# Editing a minibinder against an Anaerolinea HPt domain

The target is an HPt domain-containing protein from Anaerolinea, and the sequence used here may be just one domain of it. HPt domains are helical modules that pass phosphoryl groups along signalling relays.

Target sequence: MINPEPLDKLRKFFGAEGESFVREVVTRYLQGVEGMLTDLERFLQQQDTVQFARVAHTLKGNSASVGAEEVSSLAAELEMMGRNGDLSGAPEKILLLRNAFSIAKNELEQMLRGKAP

The site is built from helices. The target's Pro6, Leu7, Leu10, Phe13, Phe14, Phe21, Val25 and Tyr29 give it a largely hydrophobic character. It also includes the charged Lys9, Glu24 and Arg28, and a stretch of small or polar residues: Gly61, Asn62, Ala64 and Ser65.

The binder is a 67-residue miniprotein that meets this surface with two helices and the loop between them.

Starting design: MVPKLSKKGAKKAIEELKKDKEYFKQAVEFLENSENPGESAGTIKSIKKMIKKVEKMIKEYKKQLGE

Modelled complex:
């Protein structure tokens, strides 16, 4: 479920350019998430908690920017696991995040198709 | 320049503007850390300019509250 508020702020504040900015932000988000998930899985395997937390923090912020709140919340939990130095729950949390992202991706892609001129 | 509001209205406007600023800051950080940030350079510049405008509006509303 996408919270419309972050993207609607771009529409409201930037007038004619707003929809272009929304499409750009959404497109860049969708292009980037798989790479960040791959990075999380790699740093989990390496037990690199510092880099794990860094990637999770980025994913949290990027997801919030497009209104993907469940993805952002799960990423925040992963960030805390990395900051606490304990990744034992991370594999299950990453699977939950992948599922939440699949749902968010479908909704965001539908938004891009429905907003096309 | 911001409109003159009641104290309750100015406090509400400040709260909303702080949320707007946070959303814009998150978007800038995201675009700057993407694989090809140069492709978003114009968008980043525009959003940063808007953040400065929002910060100015917050400051002006705080002046209405006597802060």
């Amino acid at each position: 479920m996408i919270n419309p508020e972050p993207l609607d702020k771009l529409r409201k504040f930037f007038g004619a350019e707003g929809e272009s900015f929304v499409r750009e932000v959404v497109t860049r988000y969708l292009q980037g998430v798989e790479g960040m998930l791959t990075d999380l899985e790699r740093f989990l395997q390496q037990q690199d908690t510092v880099q794990f937390a860094r990637v999770a923090h980025t994913l949290k912020g990027n997801s919030a920017s497009v209104g993907a709140e469940e993805v952002s919340s799960l990423a925040a939990e992963l960030e805390m696991m990395g900051r606490n130095g304990d990744l034992s729950g991370a594999p299950e949390k990453i699977l939950l995040l992948r599922n939440a992202f699949s749902i968010a991706k479908n909704e965001l892609e539908q938004m891009l198709r429905g907003k096309a001129p | 320049m911001v409109p003159k509001l009641s104290k309750k209205g100015a406090k509400k406007a400040i709260e909303e503007l702080k949320k707007d600023k946070e959303y814009f800051k998150q978007a800038v950080e995201f675009l700057e850390n993407s694989e090809n940030p140069g492709e978003s350079a114009g968008t980043i510049k525009s959003i940063k300019k808007m953040i400065k405008k929002v910060e100015k509006m917050i400051k002006e509303y705080k002046k209405q509250l006597g802060e």

Each trial makes an edit to the working design, meaning the best one so far, and is judged against it. All structures and outcomes here are computed predictions, and no binding has been measured.

## Trial 1: Leu31Phe

Leu31, in the binder's first helix, rests against the target's Val25 and Arg28. The edit swaps its branched side chain for an aromatic ring.

Computed binding goes down sharply, and leucine stays. The variant has no reliable placement on the target, so its contacts cannot be read. Both residues are hydrophobic, which suggests a problem of shape: a rigid ring may not fit where leucine does.

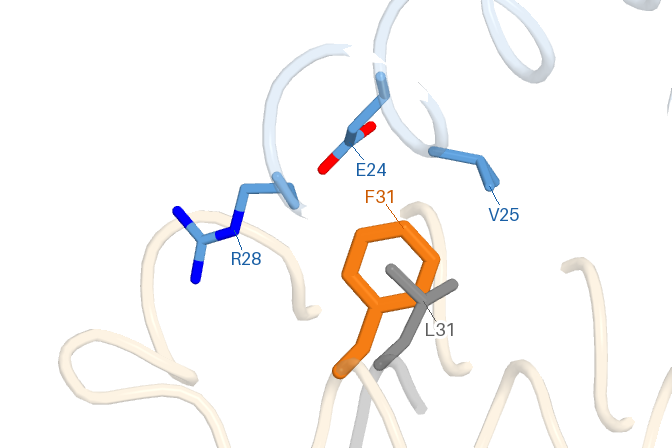
Leu31Phe beside the target's Glu24, Val25 and Arg28, with the old side chain in gray, the new one in orange and target residues in blue. Only one of the repeated predictions is pictured each time, with dashes for its possible hydrogen bonds; the text follows the consensus of the predictions, so the two can differ.

## Trial 2: Ser40Asp

Ser40, in the second helix, hydrogen bonds to the target's Glu24 and Arg28. Aspartate places a negative charge near this oppositely charged pair.

The modelled interface improves greatly, and Asp40 joins the working design. It lies against Arg28 and forms a salt bridge with it, though it also sits close to the like charge of Glu24.

Contacts shift elsewhere too. The binder's Tyr23 leaves the target's Glu5, settles against Leu10 and Ser65, and hydrogen bonds to the Ser65 backbone. The binder's Asp20 loses its packing against the target's Lys9. The gain could come from the new salt bridge, from this wider resettling, or from both.

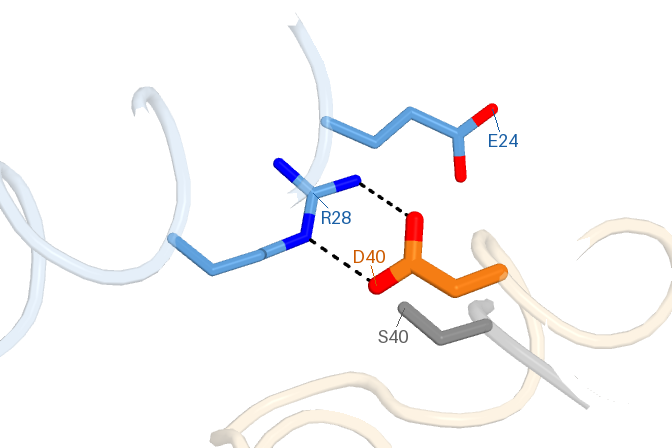
Ser40Asp with the target's Glu24 and Arg28.

## Trial 3: Asn36His

Asn36 lies in the binder's loop. It makes a backbone hydrogen bond with the target's Arg28 in the starting design, but has no steady contact in the working design.

With histidine here, computed binding is essentially unchanged, so asparagine is kept. His36 finds no lasting partner either, which probably explains why the swap matters so little.

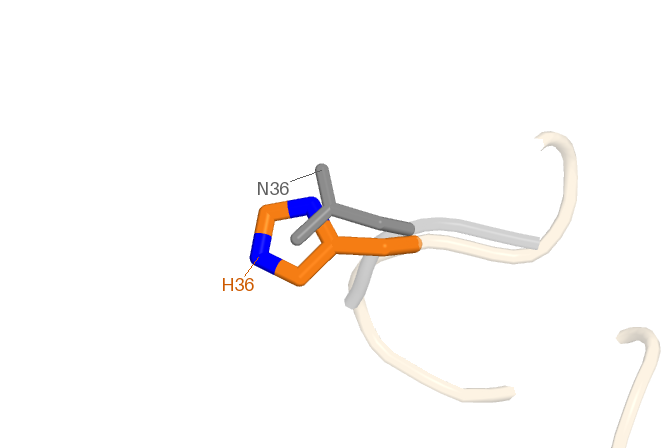
Asn36His, with no target residue close enough to be drawn.

## Trial 4: Tyr23Leu

From the first helix, Tyr23 touches the target's Pro6, Lys9, Leu10 and Ser65, and hydrogen bonds to the Ser65 backbone. Leucine is hydrophobic too, but shorter and without a hydroxyl.

This variant is predicted to bind far more weakly and is dropped. Its position on the target becomes uncertain. Tyrosine offers a broad ring for packing and a polar tip for hydrogen bonding, and a smaller, purely greasy residue probably cannot replace that combination.

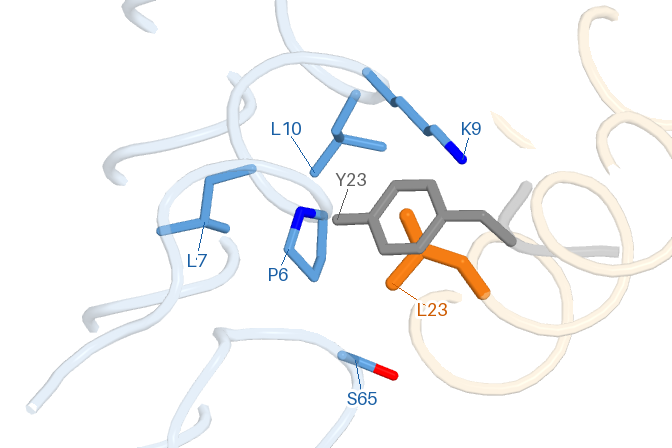
Tyr23Leu among the target's Pro6, Leu7, Lys9, Leu10 and Ser65.

## Trial 5: Ile47Val

Ile47, in the second helix, leans on the target's Phe14. Valine keeps the same branching near the backbone but is one carbon shorter.

The edit is computed to be strongly unfavorable, and Ile47 remains. No dependable complex emerges. The extra carbon may be needed to reach Phe14 or to support the binder's own helix packing. Either way, a chemically conservative edit can have a large predicted cost.

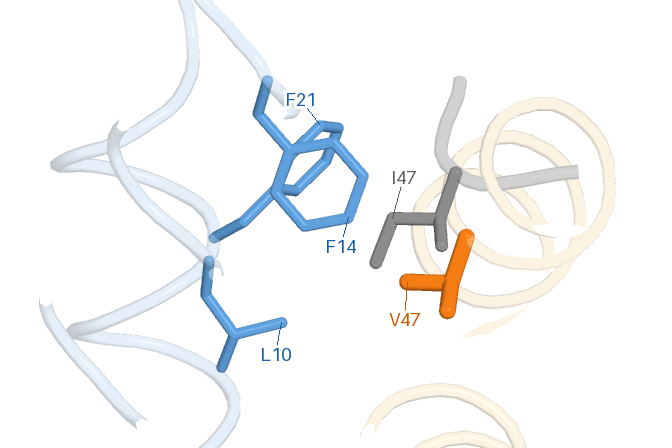
Ile47Val near the target's Leu10, Phe14 and Phe21.

## Trial 6: Glu39Leu

In the working design, Glu39 of the second helix forms a salt bridge with the target's Arg28, as its neighbor Asp40 does. Leucine is similar in size but uncharged.

The modelled interface deteriorates badly, leaving no clear binding arrangement, so glutamate stays. A likely cause is the loss of the charge pair, since leucine offers nothing to the positive tip of an arginine.

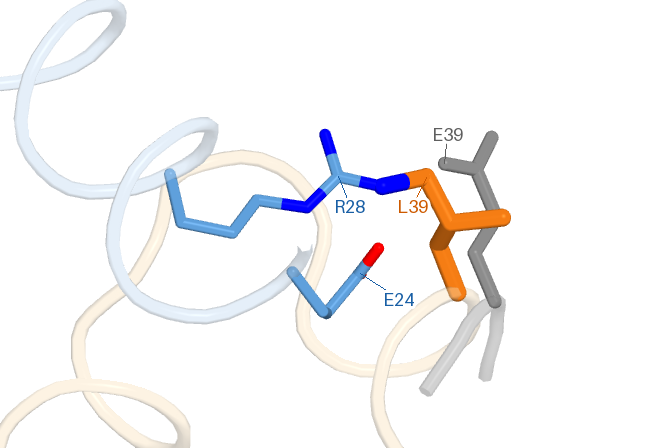
Glu39Leu with the target's Glu24 and Arg28.

## Trial 7: Tyr23Asp

This edit replaces the binder's Tyr23, which spans the target's Pro6, Lys9, Leu10 and Ser65, with a short acidic residue. Aspartate could in principle pair with Lys9.

Computed binding falls steeply, and tyrosine is retained. The variant does not settle convincingly on the target. Leucine and aspartate have very different chemistry, yet both fare poorly here, which points to what both lack: the long aromatic side chain and its hydroxyl.

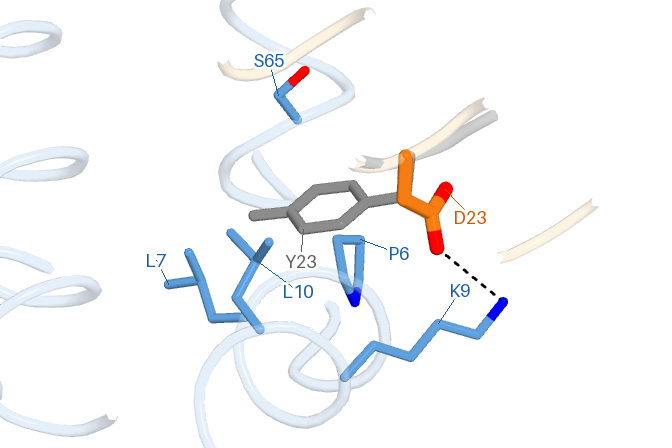
Tyr23Asp among the target's Pro6, Leu7, Lys9, Leu10 and Ser65.

## Trial 8: Ala27Val

Ala27 sits in the first helix, one turn from both Tyr23 and Leu31, and makes no steady contact with the target. Valine adds two methyl groups.

The result is predicted to bind more tightly, and Val27 is carried forward alongside Asp40. The new side chain just brushes the target's Val25 and Ser65, while the binder's neighboring Gln26 gains a hydrogen bond to Ser65. Valine may fill a small gap and steady this part of the helix, although such light contacts make that explanation tentative.

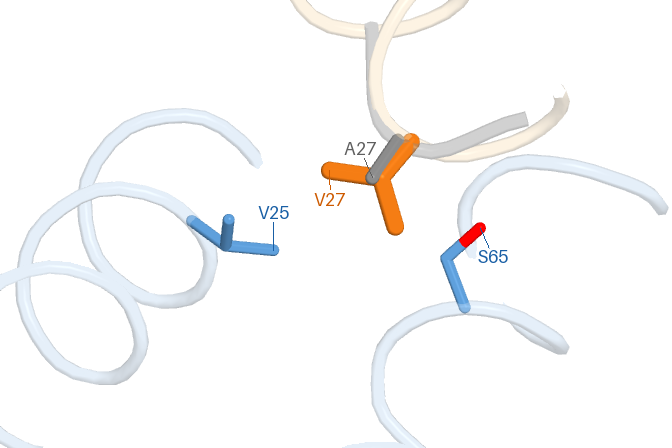
Ala27Val with the target's Val25 and Ser65.

## Trial 9: Lys19Glu

Lys19, in the first helix, has no regular partner on the target. Glutamate reverses its charge.

The reversal is computed to be about neutral, and the working design keeps lysine. Glu19 also stays clear of the target, so the charge here seems to matter little to the interface.

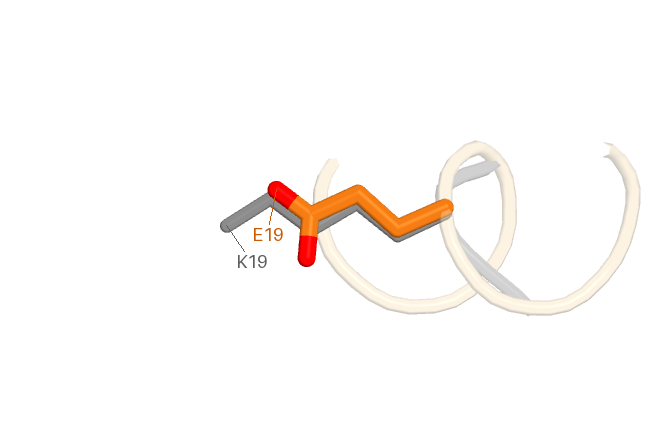
Lys19Glu, with no target residue near enough to show.

## Trial 10: Asn36His

The loop edit from trial 3 is now made in a design containing Val27. The binder's Asn36 still has no persistent contact with the target.

Once again the modelled interface holds level, and asparagine stays. His36 remains unengaged, so the two backgrounds agree that this position accepts either residue.

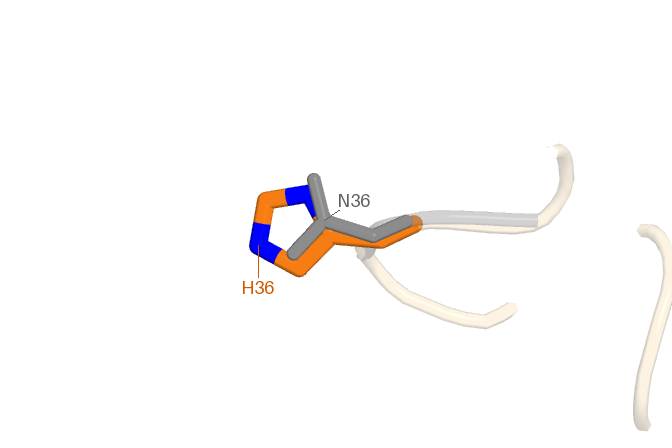
Asn36His in the Val27 background, with no target residue close enough to be drawn.

## Trial 11: Val27Trp

The binder's Val27 only grazes the target's Val25 and Ser65. Tryptophan puts the largest standard side chain in its place.

Computed binding drops a long way, so Val27 is kept. The variant has no trustworthy bound structure. With alanine, valine and tryptophan all tried, the simplest reading is a small space that valine fills better than alanine and that tryptophan overcrowds.

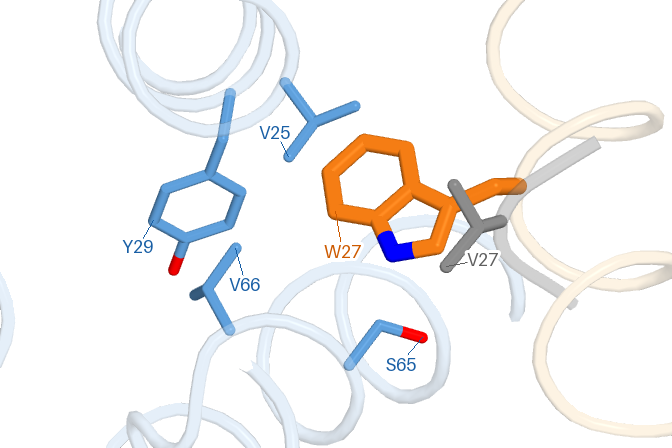
Val27Trp among the target's Val25, Tyr29, Ser65 and Val66.

## Trial 12: Glu29Lys

Glu29 belongs to the first helix and makes no sustained contact with the target. Lysine is longer and oppositely charged.

The variant is predicted to bind about as well as the working design and is not adopted. Lys29 makes glancing contact with the target's His57, apparently too little to matter.

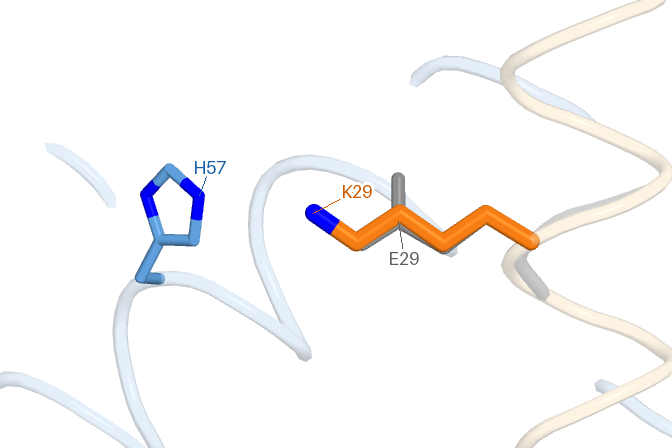
Glu29Lys with the target's His57.

## Trial 13: Ser46Ala

Ser46, in the second helix, sits against the target's Phe21. Alanine removes its hydroxyl.

Computed binding hardly moves, and serine remains. Ala46 touches Phe21 as well, suggesting that a small side chain is enough for this contact and the hydroxyl adds little.

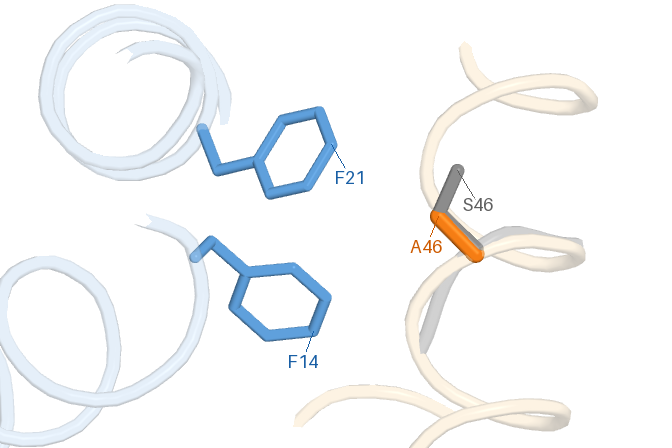
Ser46Ala near the target's Phe14 and Phe21.

## Trial 14: Lys56Glu

Lys56 lies farther along the second helix, without steady target contacts. The edit turns its positive charge negative.

There is no appreciable change in the modelled interface, so lysine is retained. Glu56 does not engage the target either. As at the binder's position 19, the charge is probably too far from a partner to count.

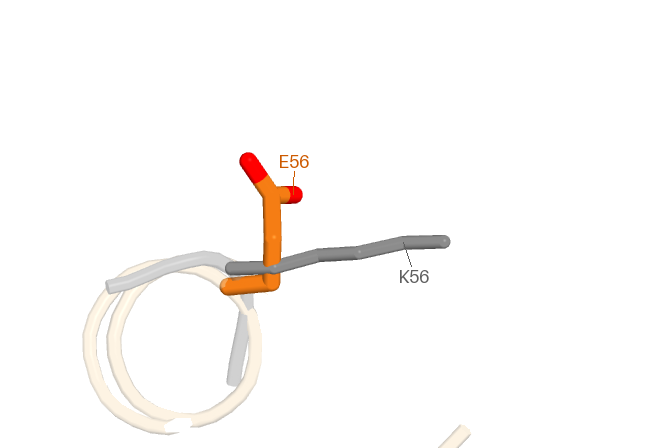
Lys56Glu, with no target residue within drawing range.

## Trial 15: Asp40Ser

The binder's Asp40 lies against the target's Glu24 and Arg28, salt bridged to the arginine and close to the glutamate's like charge. This edit restores the original serine while keeping Val27.

The reversion is computed to be roughly neutral, and Asp40 stays in the working design. Ser40 hydrogen bonds to both target residues, as it did at the start.

That tempers the lesson of trial 2, where the same two residues gave very different results. Perhaps Val27 now steadies the complex enough that the salt bridge adds little, but the contacts do not settle it. An edit's predicted value can depend on the rest of the design.

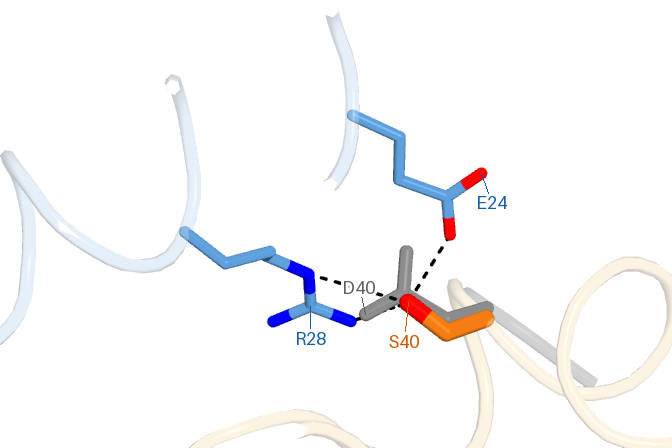
Asp40Ser with the target's Glu24 and Arg28.

## Trial 16: Glu39Trp

The binder's Glu39 still holds its salt bridge to the target's Arg28. Tryptophan replaces the charge with a broad aromatic surface.

This design is predicted to bind more weakly, and glutamate is kept. Trp39 lies against Arg28, but the salt bridge is gone. Aromatic rings can interact favorably with arginine, which might soften the loss. Still, both uncharged replacements tried here fall short, suggesting that the negative charge matters.

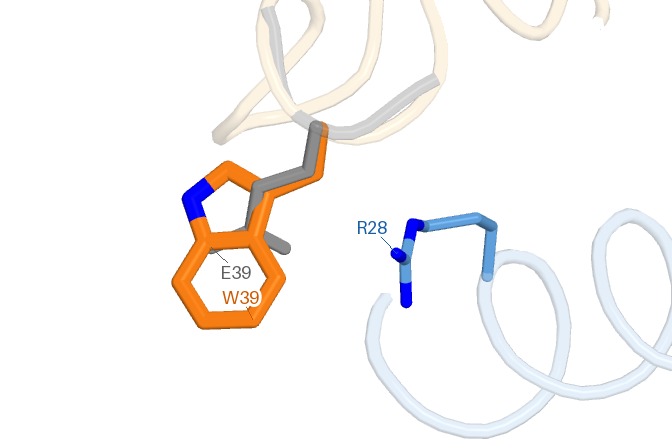
Glu39Trp with the target's Arg28.

## The final design

The best design overall is Ser40Asp + Ala27Val. It is predicted to bind far more tightly than the starting design, and its interface is modelled with confidence.

Final sequence: MVPKLSKKGAKKAIEELKKDKEYFKQVVEFLENSENPGEDAGTIKSIKKMIKKVEKMIKEYKKQLGE

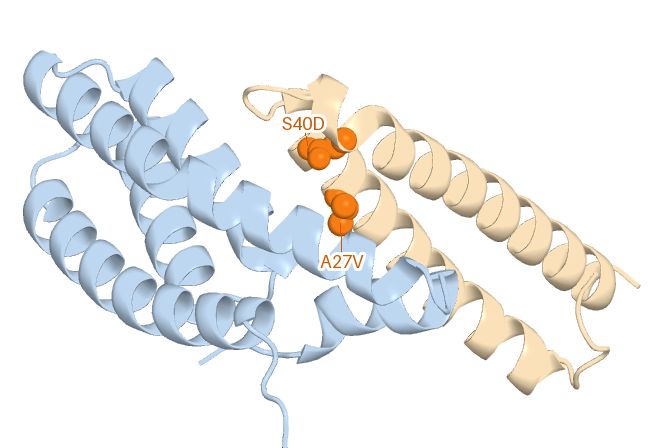
The whole final complex, with the target in pale blue, the binder in pale orange and the side chains that differ from the start as orange spheres.

## What this target wants from a binder

The predictions favor closely fitted hydrophobic side chains. The binder's Tyr23 covers the target's Pro6, Lys9, Leu10 and Ser65, with hydrogen bonds to the backbone of Pro6 and Ser65. Leucine is preferred at binder position 31, against the target's Val25 and Arg28, and isoleucine at 47, against its Phe14. Position 27 does best with the modest bulk of valine.

The binder's Phe24 and Met50 also cover the target's Phe13 and Phe14, while its Phe30 meets Val25, Arg28, Tyr29 and Asn62. On the polar side, the binder's Asp20, Gln26 and Thr43 pair with the target's Lys9, Ser65 and Glu24, respectively. None of these binder positions is edited, so their importance rests on modelled contacts alone.

Beside the target's Arg28, the predictions favor an acidic residue at binder position 39. Aspartate suits position 40, though serine does about as well once Val27 is present. Binder positions 19, 29, 36, 46 and 56 tolerate the swaps tried.

The edits to avoid, by these predictions, are those that shrink the binder's Tyr23 or Ile47, put aromatic bulk at position 27 or 31, or trade the charge of Glu39 for a hydrophobic side chain.